The target is thioredoxin from Pontimonas.

Target sequence: MPVTITLIGKPGCHLCDDARAVIAEVADDALDVEFDEVSLDDNPLWSELYGELIPVVLVNGKELAHWRVDKKELSHAVNTALAEAS

Starting nanobody, numbered sequentially along the chain: QVQLVESGGGSVQAGGSLRLSCAASGSSISISNAGWYRQAPGKQRELVAAIYRDGRTEYADFVKGRFTISRDNAKNTVYLQMNSLKPEDTAVYYCKAQIRYNDPTGRRYPYWGQGTQVTVSS

Computed backbone of the complex, before any changes:
Amino acid sequence: MPVTITLIGKPGCHLCDDARAVIAEVADDALDVEFDEVSLDDNPLWSELYGELIPVVLVNGKELAHWRVDKKELSHAVNTALAEAS
Amino acid sequence: QVQLVESGGGSVQAGGSLRLSCAASGSSISISNAGWYRQAPGKQRELVAAIYRDGRTEYADFVKGRFTISRDNAKNTVYLQMNSLKPEDTAVYYCKAQIRYNDPTGRRYPYWGQGTQVTVSS
Repeated sequence: MPVTITLIGKPGCHLCDDARAVIAEVADDALDVEFDEVSLDDNPLWSELYGELIPVVLVNGKELAHWRVDKKELSHAVNTALAEAS
Repeated sequence: QVQLVESGGGSVQAGGSLRLSCAASGSSISISNAGWYRQAPGKQRELVAAIYRDGRTEYADFVKGRFTISRDNAKNTVYLQMNSLKPEDTAVYYCKAQIRYNDPTGRRYPYWGQGTQVTVSS
């Protein structure tokens, strides 16, 4: 079963760009990972929930980090989720 | 929509060779990481070989140098060269590929092929 990394962010967000780079590195090292992005511009409910926290990084819908994400922490969360999905 | 189309399966005598292909179709997409898996009757699906976007490869222990995974990025295709085939290699072989969309986010999603039968006779 794939593990989903979700970035909640918006266009023009400098911290979101940093998070995307970390996510790309983690996704490039794993076979069963998908990466989706949700823009607050298109999601008013999520803007209310996450507007001051972006970028928010979720792993299988669970918040892992906001504002900044550490590569080691993300890799660990993804690998743990992959093991649990098998 | 994105599809993975496998080909190259079939029947072969022990000691023979087959080459499997997995072509990704779709607009403005590319293969990131990919792998071949196999499932024999009554067994769990298992990884055979993987190839990463940067070209690194991994092989299951049972491969023992007999199989080679490769990719052709211009054709969006991943290959599995299978040499020195044994009857225990008989299985349905599945391609799995992480497909990256050509957009600024770098979104990517895994897809599975339909499977192709490999049968090795003694």

All structures and binding effects described here are inferred by computation, not observed in experiments.

## Step 1: Y52D

Tyr52, in the nanobody's CDR2, rests against Asp29 and Leu31 in a target loop. With Y52D, the design ranks lower than the starting sequence, which remains the current lead. No reliable binding pose emerges. A plausible reason is that aspartate gives up the ring covering Leu31 and brings a negative charge toward an already acidic loop.

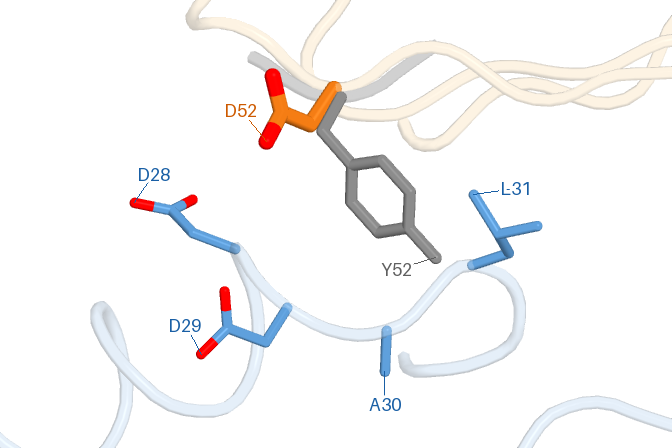
Y52D laid onto the earlier design's pose near target Asp29 and Leu31, with the old side chain gray, the new one orange and target residues blue. Dashes in these pictures mark polar contacts in a single prediction; the text follows the consensus of the predictions, so the two can differ.

## Step 2: Y52W

Y52W replaces the same tyrosine, which contacts target Asp29 and Leu31, with a larger aromatic. The predicted effect is negative, and Tyr52 stays. Again the complex cannot be modelled with confidence, so any explanation is tentative, but aromatic character alone seems insufficient. Tyrosine's size and shape may matter too.

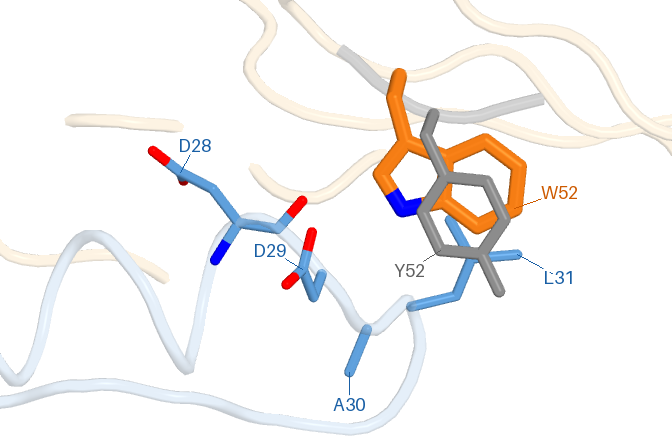
Y52W beside target residues Asp28 through Leu31.

## Step 3: Y109N

In CDR3, Tyr109 lies across Glu34 and Asp36 on a target strand and hydrogen-bonds to Asp36. The Y109N variant underperforms in silico and is dropped. Its placement on the target is uncertain. Asparagine can form hydrogen bonds, but it probably lacks the reach and broad surface needed to cover this strand.

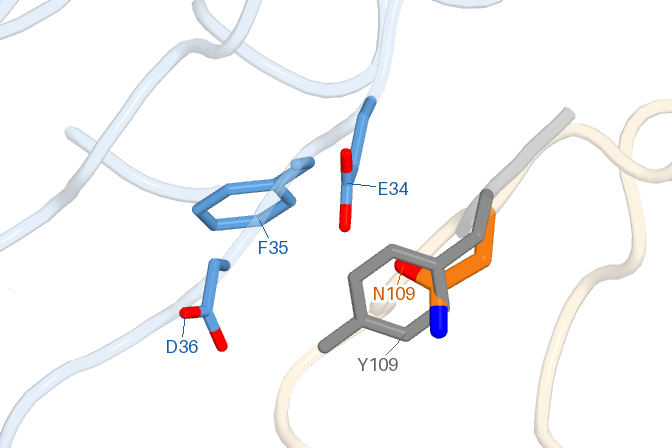
Y109N with target Glu34, Phe35 and Asp36.

## Step 4: N33T

Asn33 in CDR1 hydrogen-bonds to the target backbone at Ala27, Asp28 and Ala30, and touches Leu31. Mutating it to threonine gives a far better predicted binder, and N33T becomes the current lead.

Thr33 keeps the Leu31 contact and the bond to the Asp28 backbone. Around it, binder Ser32 now meets Asp28, and binder Lys96 contacts Leu31 and bonds to its backbone. CDR2 gives some ground: Ala50 and Tyr52 leave Leu31, and Arg56 loses its salt bridge to Asp29. Since position 33 itself loses hydrogen bonds, the gain may come from a more compact side chain letting the target loop settle closer.

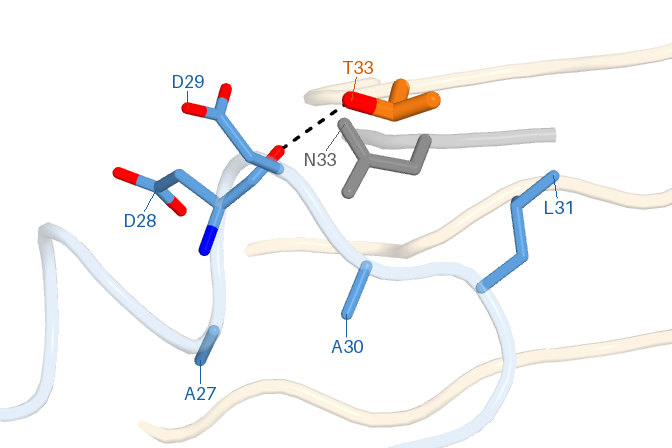
N33T against the target segment from Ala27 to Leu31.

## Step 5: T33Y

T33Y puts an aromatic ring where the binder's Thr33 meets Leu31 and the Asp28 backbone of the target. This design ranks far lower, so threonine is kept. There is no dependable pose to inspect, but a residue so close to the target backbone likely has little room to grow.

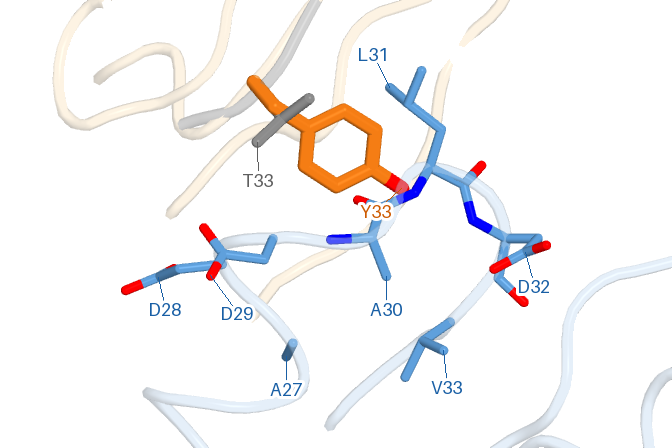
T33Y laid onto the earlier design's pose, with target Ala27 through Val33.

## Step 6: T105N

Thr105 in CDR3 leans on target Glu37, at the far end of the contacted strand. T105N leaves the ranking about where it was and is not carried forward. Asn105 touches the same glutamate, while binder Tyr37 picks up a contact with target Leu31. Either small polar residue appears adequate at this edge of the interface.

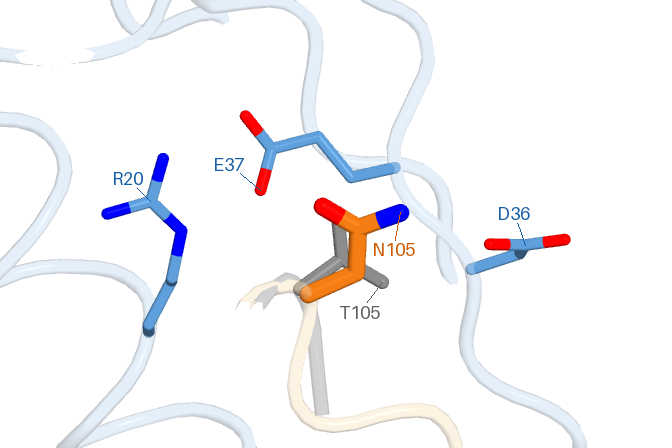
T105N near target Arg20, Asp36 and Glu37.

## Step 7: R108Y

Arg108 in CDR3 spans the target's helix and strand. It touches Ala24, Ala27 and Phe35, forms a salt bridge with Asp28, and pairs backbone to backbone with Phe35. R108Y is predicted to stabilize the complex and joins N33T in the current lead.

Tyr108 preserves the backbone pairing and those packing contacts, also lies against Asp28, and hydrogen-bonds to both Asp28 and the Ala24 backbone. Elsewhere, the salt bridge from binder Arg56 to Asp29 returns, while binder Tyr109 loses its bond to Asp36. The alanines and phenylalanine form a nonpolar patch, which probably suits an uncharged side chain well enough to outweigh arginine's salt bridge.

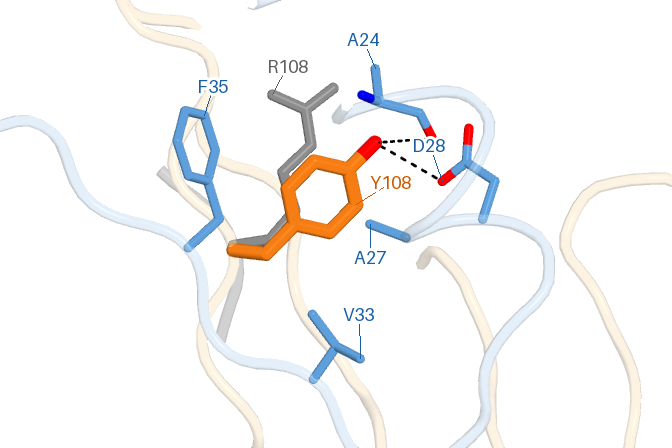
R108Y among target Ala24, Ala27, Asp28 and Phe35.

## Step 8: P110L

Further along CDR3, Pro110 sits against target Pro2 and Glu34. The P110L variant outperforms the current lead in silico and takes its place.

Leu110 retains these contacts, reaches target Asp32, and makes a hydrogen bond from its backbone to Glu34. Proline has no backbone NH to donate, so replacing it may supply a missing donor while leucine maintains the nonpolar packing. Other contacts shift too: binder Gln98 bonds to the Ala30 backbone and Tyr108 meets Glu34, while Thr105 loses its bond to Glu37.

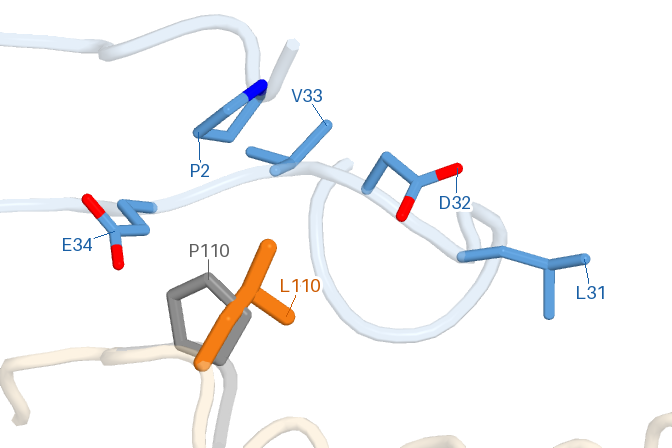
P110L with target Pro2, Asp32 and Glu34.

## Step 9: T33A

In the current lead, Thr33 hydrogen-bonds to the backbone of target Ala30 and contacts Leu31. T33A trims it to a methyl group. The predicted effect is essentially neutral, and Thr33 stays.

Ala33 still touches Leu31 but loses the hydrogen bond. Nearby, binder Arg56 bonds to the Asp29 backbone, while binder Asp54 comes close to the like charge of Asp29. Small size therefore looks more important here than threonine's hydroxyl.

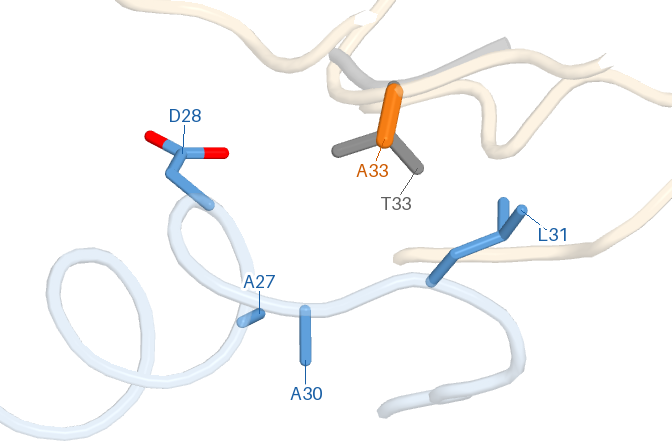
T33A near target Ala27, Asp28, Ala30 and Leu31.

## Step 10: Y109W

The binder's Tyr109 now rests on target Asp36 and hydrogen-bonds to it. With Y109W, the design ranks about level with the current lead, which is unchanged.

Trp109 covers Glu34 and Asp36 without that bond, and binder Arg107 gains a salt bridge to Asp36 and a bond to the Glu37 backbone, which may compensate. Taken with Y109N, this suggests that a broad aromatic surface matters more than a hydrogen-bonding group.

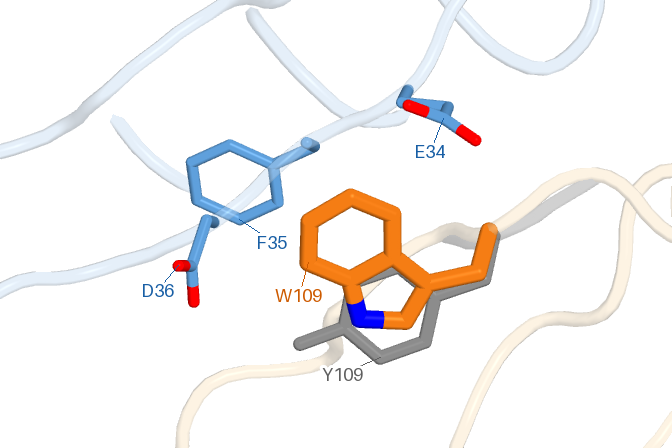
Y109W over target Glu34, Phe35 and Asp36.

## Step 11: T33K

T33K introduces a long, positive side chain where Thr33 meets Leu31 and the Ala30 backbone of the target. It makes a much poorer predicted binder and is discarded. No convincing pose is found. Despite the aspartates in this target loop, lysine probably cannot fit the space that threonine and alanine occupy.

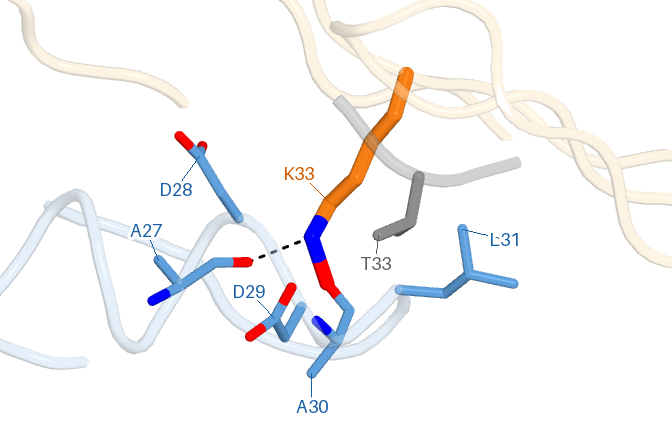
T33K beside target residues Ala27 through Leu31.

## Step 12: T33W

With T33W, the largest side chain takes over Thr33's place against target Ala30 and Leu31. The mutation is predicted to destabilize the complex substantially, and threonine remains.

Trp33 keeps both the Ala30 backbone bond and the Leu31 contact, but other binder residues lose their hold: Ala50 on Leu31, and Tyr52 and Gln98 on Ala30. The bulky ring likely props the surfaces apart, consistent with the tyrosine and lysine results.

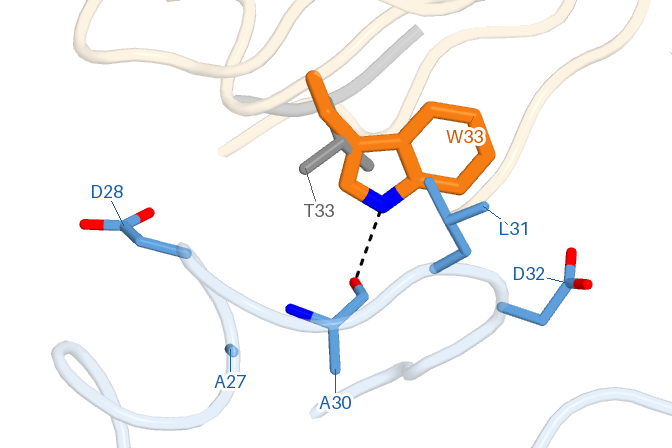
T33W with target Asp28, Ala30, Leu31 and Asp32.

## Step 13: Y108L

Binder Tyr108 contacts target Ala24, Ala27, Asp28, Glu34 and Phe35, with a hydrogen bond to Asp28 and backbone pairing to Phe35. Y108L performs about the same in silico, so tyrosine is retained.

Leu108 keeps only the packing and backbone pairing with Phe35. Binder Arg100 forms a salt bridge with Asp28, and Gln98 adds contacts at Leu31 and the Asp32 backbone. These may offset the losses, but nonpolar contact with Phe35 appears to be the main job of this side chain.

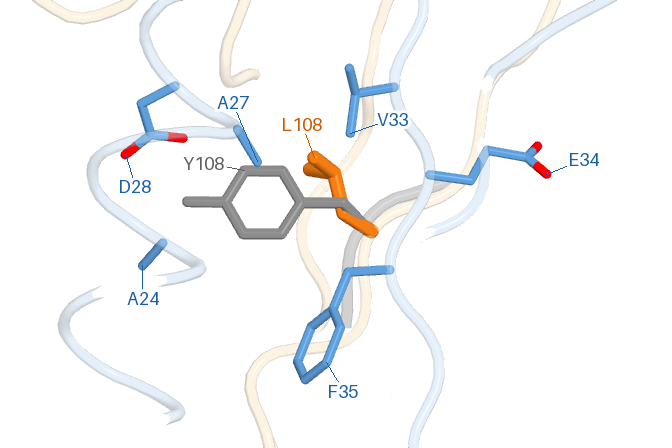
Y108L near target Ala24, Ala27, Asp28 and Phe35.

## Step 14: S32F

Ser32 in CDR1 hydrogen-bonds to target Asp28. For S32F, the predicted effect is strongly negative, and serine is kept.

Phe32 only grazes Asp28. Binder Tyr108 also loses its packing against that residue, and Gln98 its bond to the Ala30 backbone. Phenylalanine offers a carboxylate no hydrogen-bond donor, and its bulk may disturb the surrounding fit.

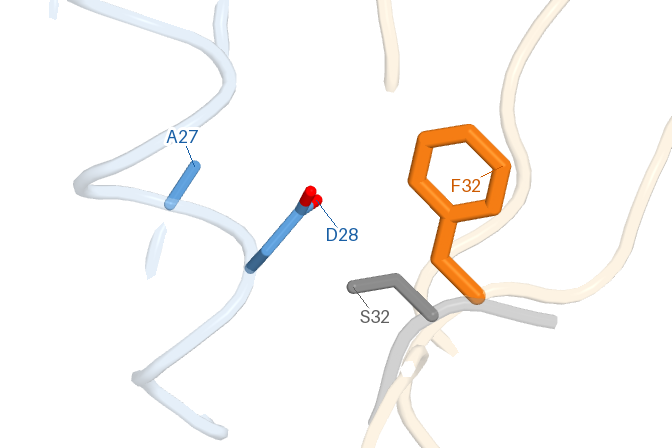
S32F next to target Ala27 and Asp28.

## Step 15: Y108K

Y108K puts a positive charge back where Tyr108 bonds to target Asp28 and covers Ala24, Ala27, Glu34 and Phe35. The variant ranks lower and is set aside.

Lys108 forms a salt bridge with Asp28, bonds to the Ala24 backbone and keeps the Phe35 pairing, but the side-chain packing disappears. Binder Thr33 also slips off Leu31. With both lysine and arginine behind tyrosine, and leucine level with it, this site seems to prefer nonpolar surface to charge.

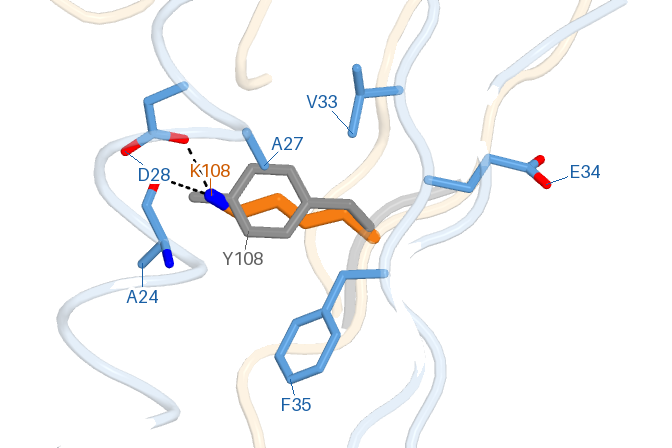
Y108K among target Ala24, Ala27, Asp28 and Phe35.

## Step 16: L110Y

Binder Leu110 touches target Pro2, Asp32 and Glu34, and its backbone bonds to Glu34. L110Y underperforms by a wide margin in silico, leaving the current lead in place.

Tyr110 loses the Asp32 contact but keeps the others, including the hydrogen bond, and binder Lys96 gains a bond to the Leu31 backbone. These modest changes do not explain so large a drop. The ring may fit poorly, and the backbone bond alone is evidently not enough.

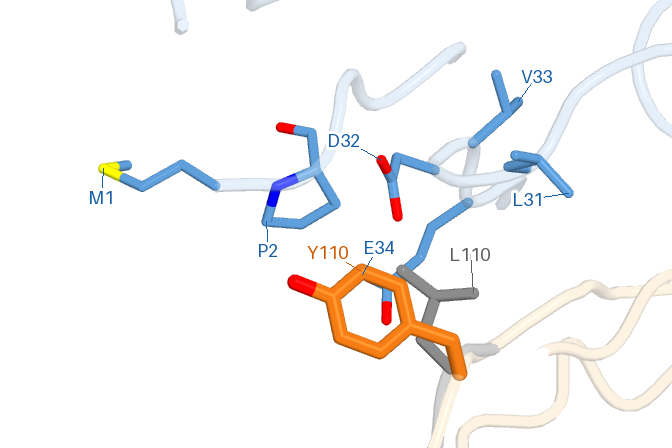
L110Y with target Pro2, Asp32 and Glu34.

## What this target wants from a binder

The best design carries N33T, R108Y and P110L. It ranks far higher than the starting nanobody, and its interface is predicted with confidence.

Final sequence: QVQLVESGGGSVQAGGSLRLSCAASGSSISISTAGWYRQAPGKQRELVAAIYRDGRTEYADFVKGRFTISRDNAKNTVYLQMNSLKPEDTAVYYCKAQIRYNDPTGRYYLYWGQGTQVTVSS

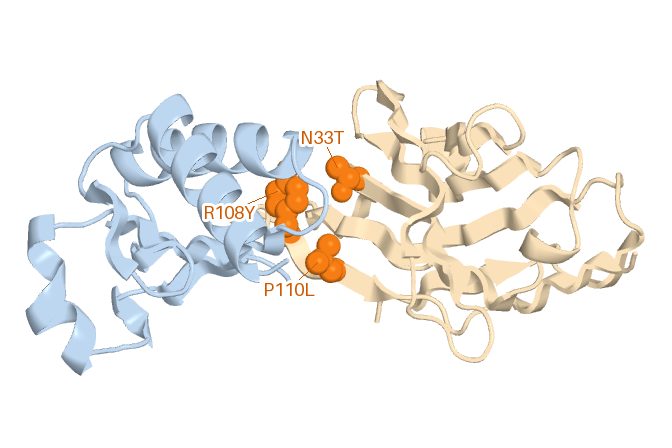
The final complex, with the target pale blue, the binder pale orange and the side chains that differ from the start shown as orange spheres.

The predictions favor a close fit around the target segment from Asp28 to Asp32. Binder position 33 should be small, threonine or alanine, beside Leu31. Ser32 supplies a hydrogen bond to Asp28, and Tyr52 covers Asp29 through Leu31. In the final model, binder Arg53, Arg56 and Lys96 form salt bridges with Asp28, Asp29 and Asp32 respectively, and Gln98 bonds to the target backbone, though none of these was mutated.

Along the target strand, the predictions favor tyrosine or leucine at binder position 108, paired with the Phe35 backbone, tyrosine or tryptophan at 109 over Asp36, and leucine at 110 against Pro2 and Glu34. Position 105 accepts threonine or asparagine.

They disfavor long or bulky residues at 33, phenylalanine at 32, aspartate or tryptophan at 52, asparagine at 109 and tyrosine at 110. Although the site is acidic, positive charge at 33 or 108 is predicted to serve less well than an uncharged side chain that fits.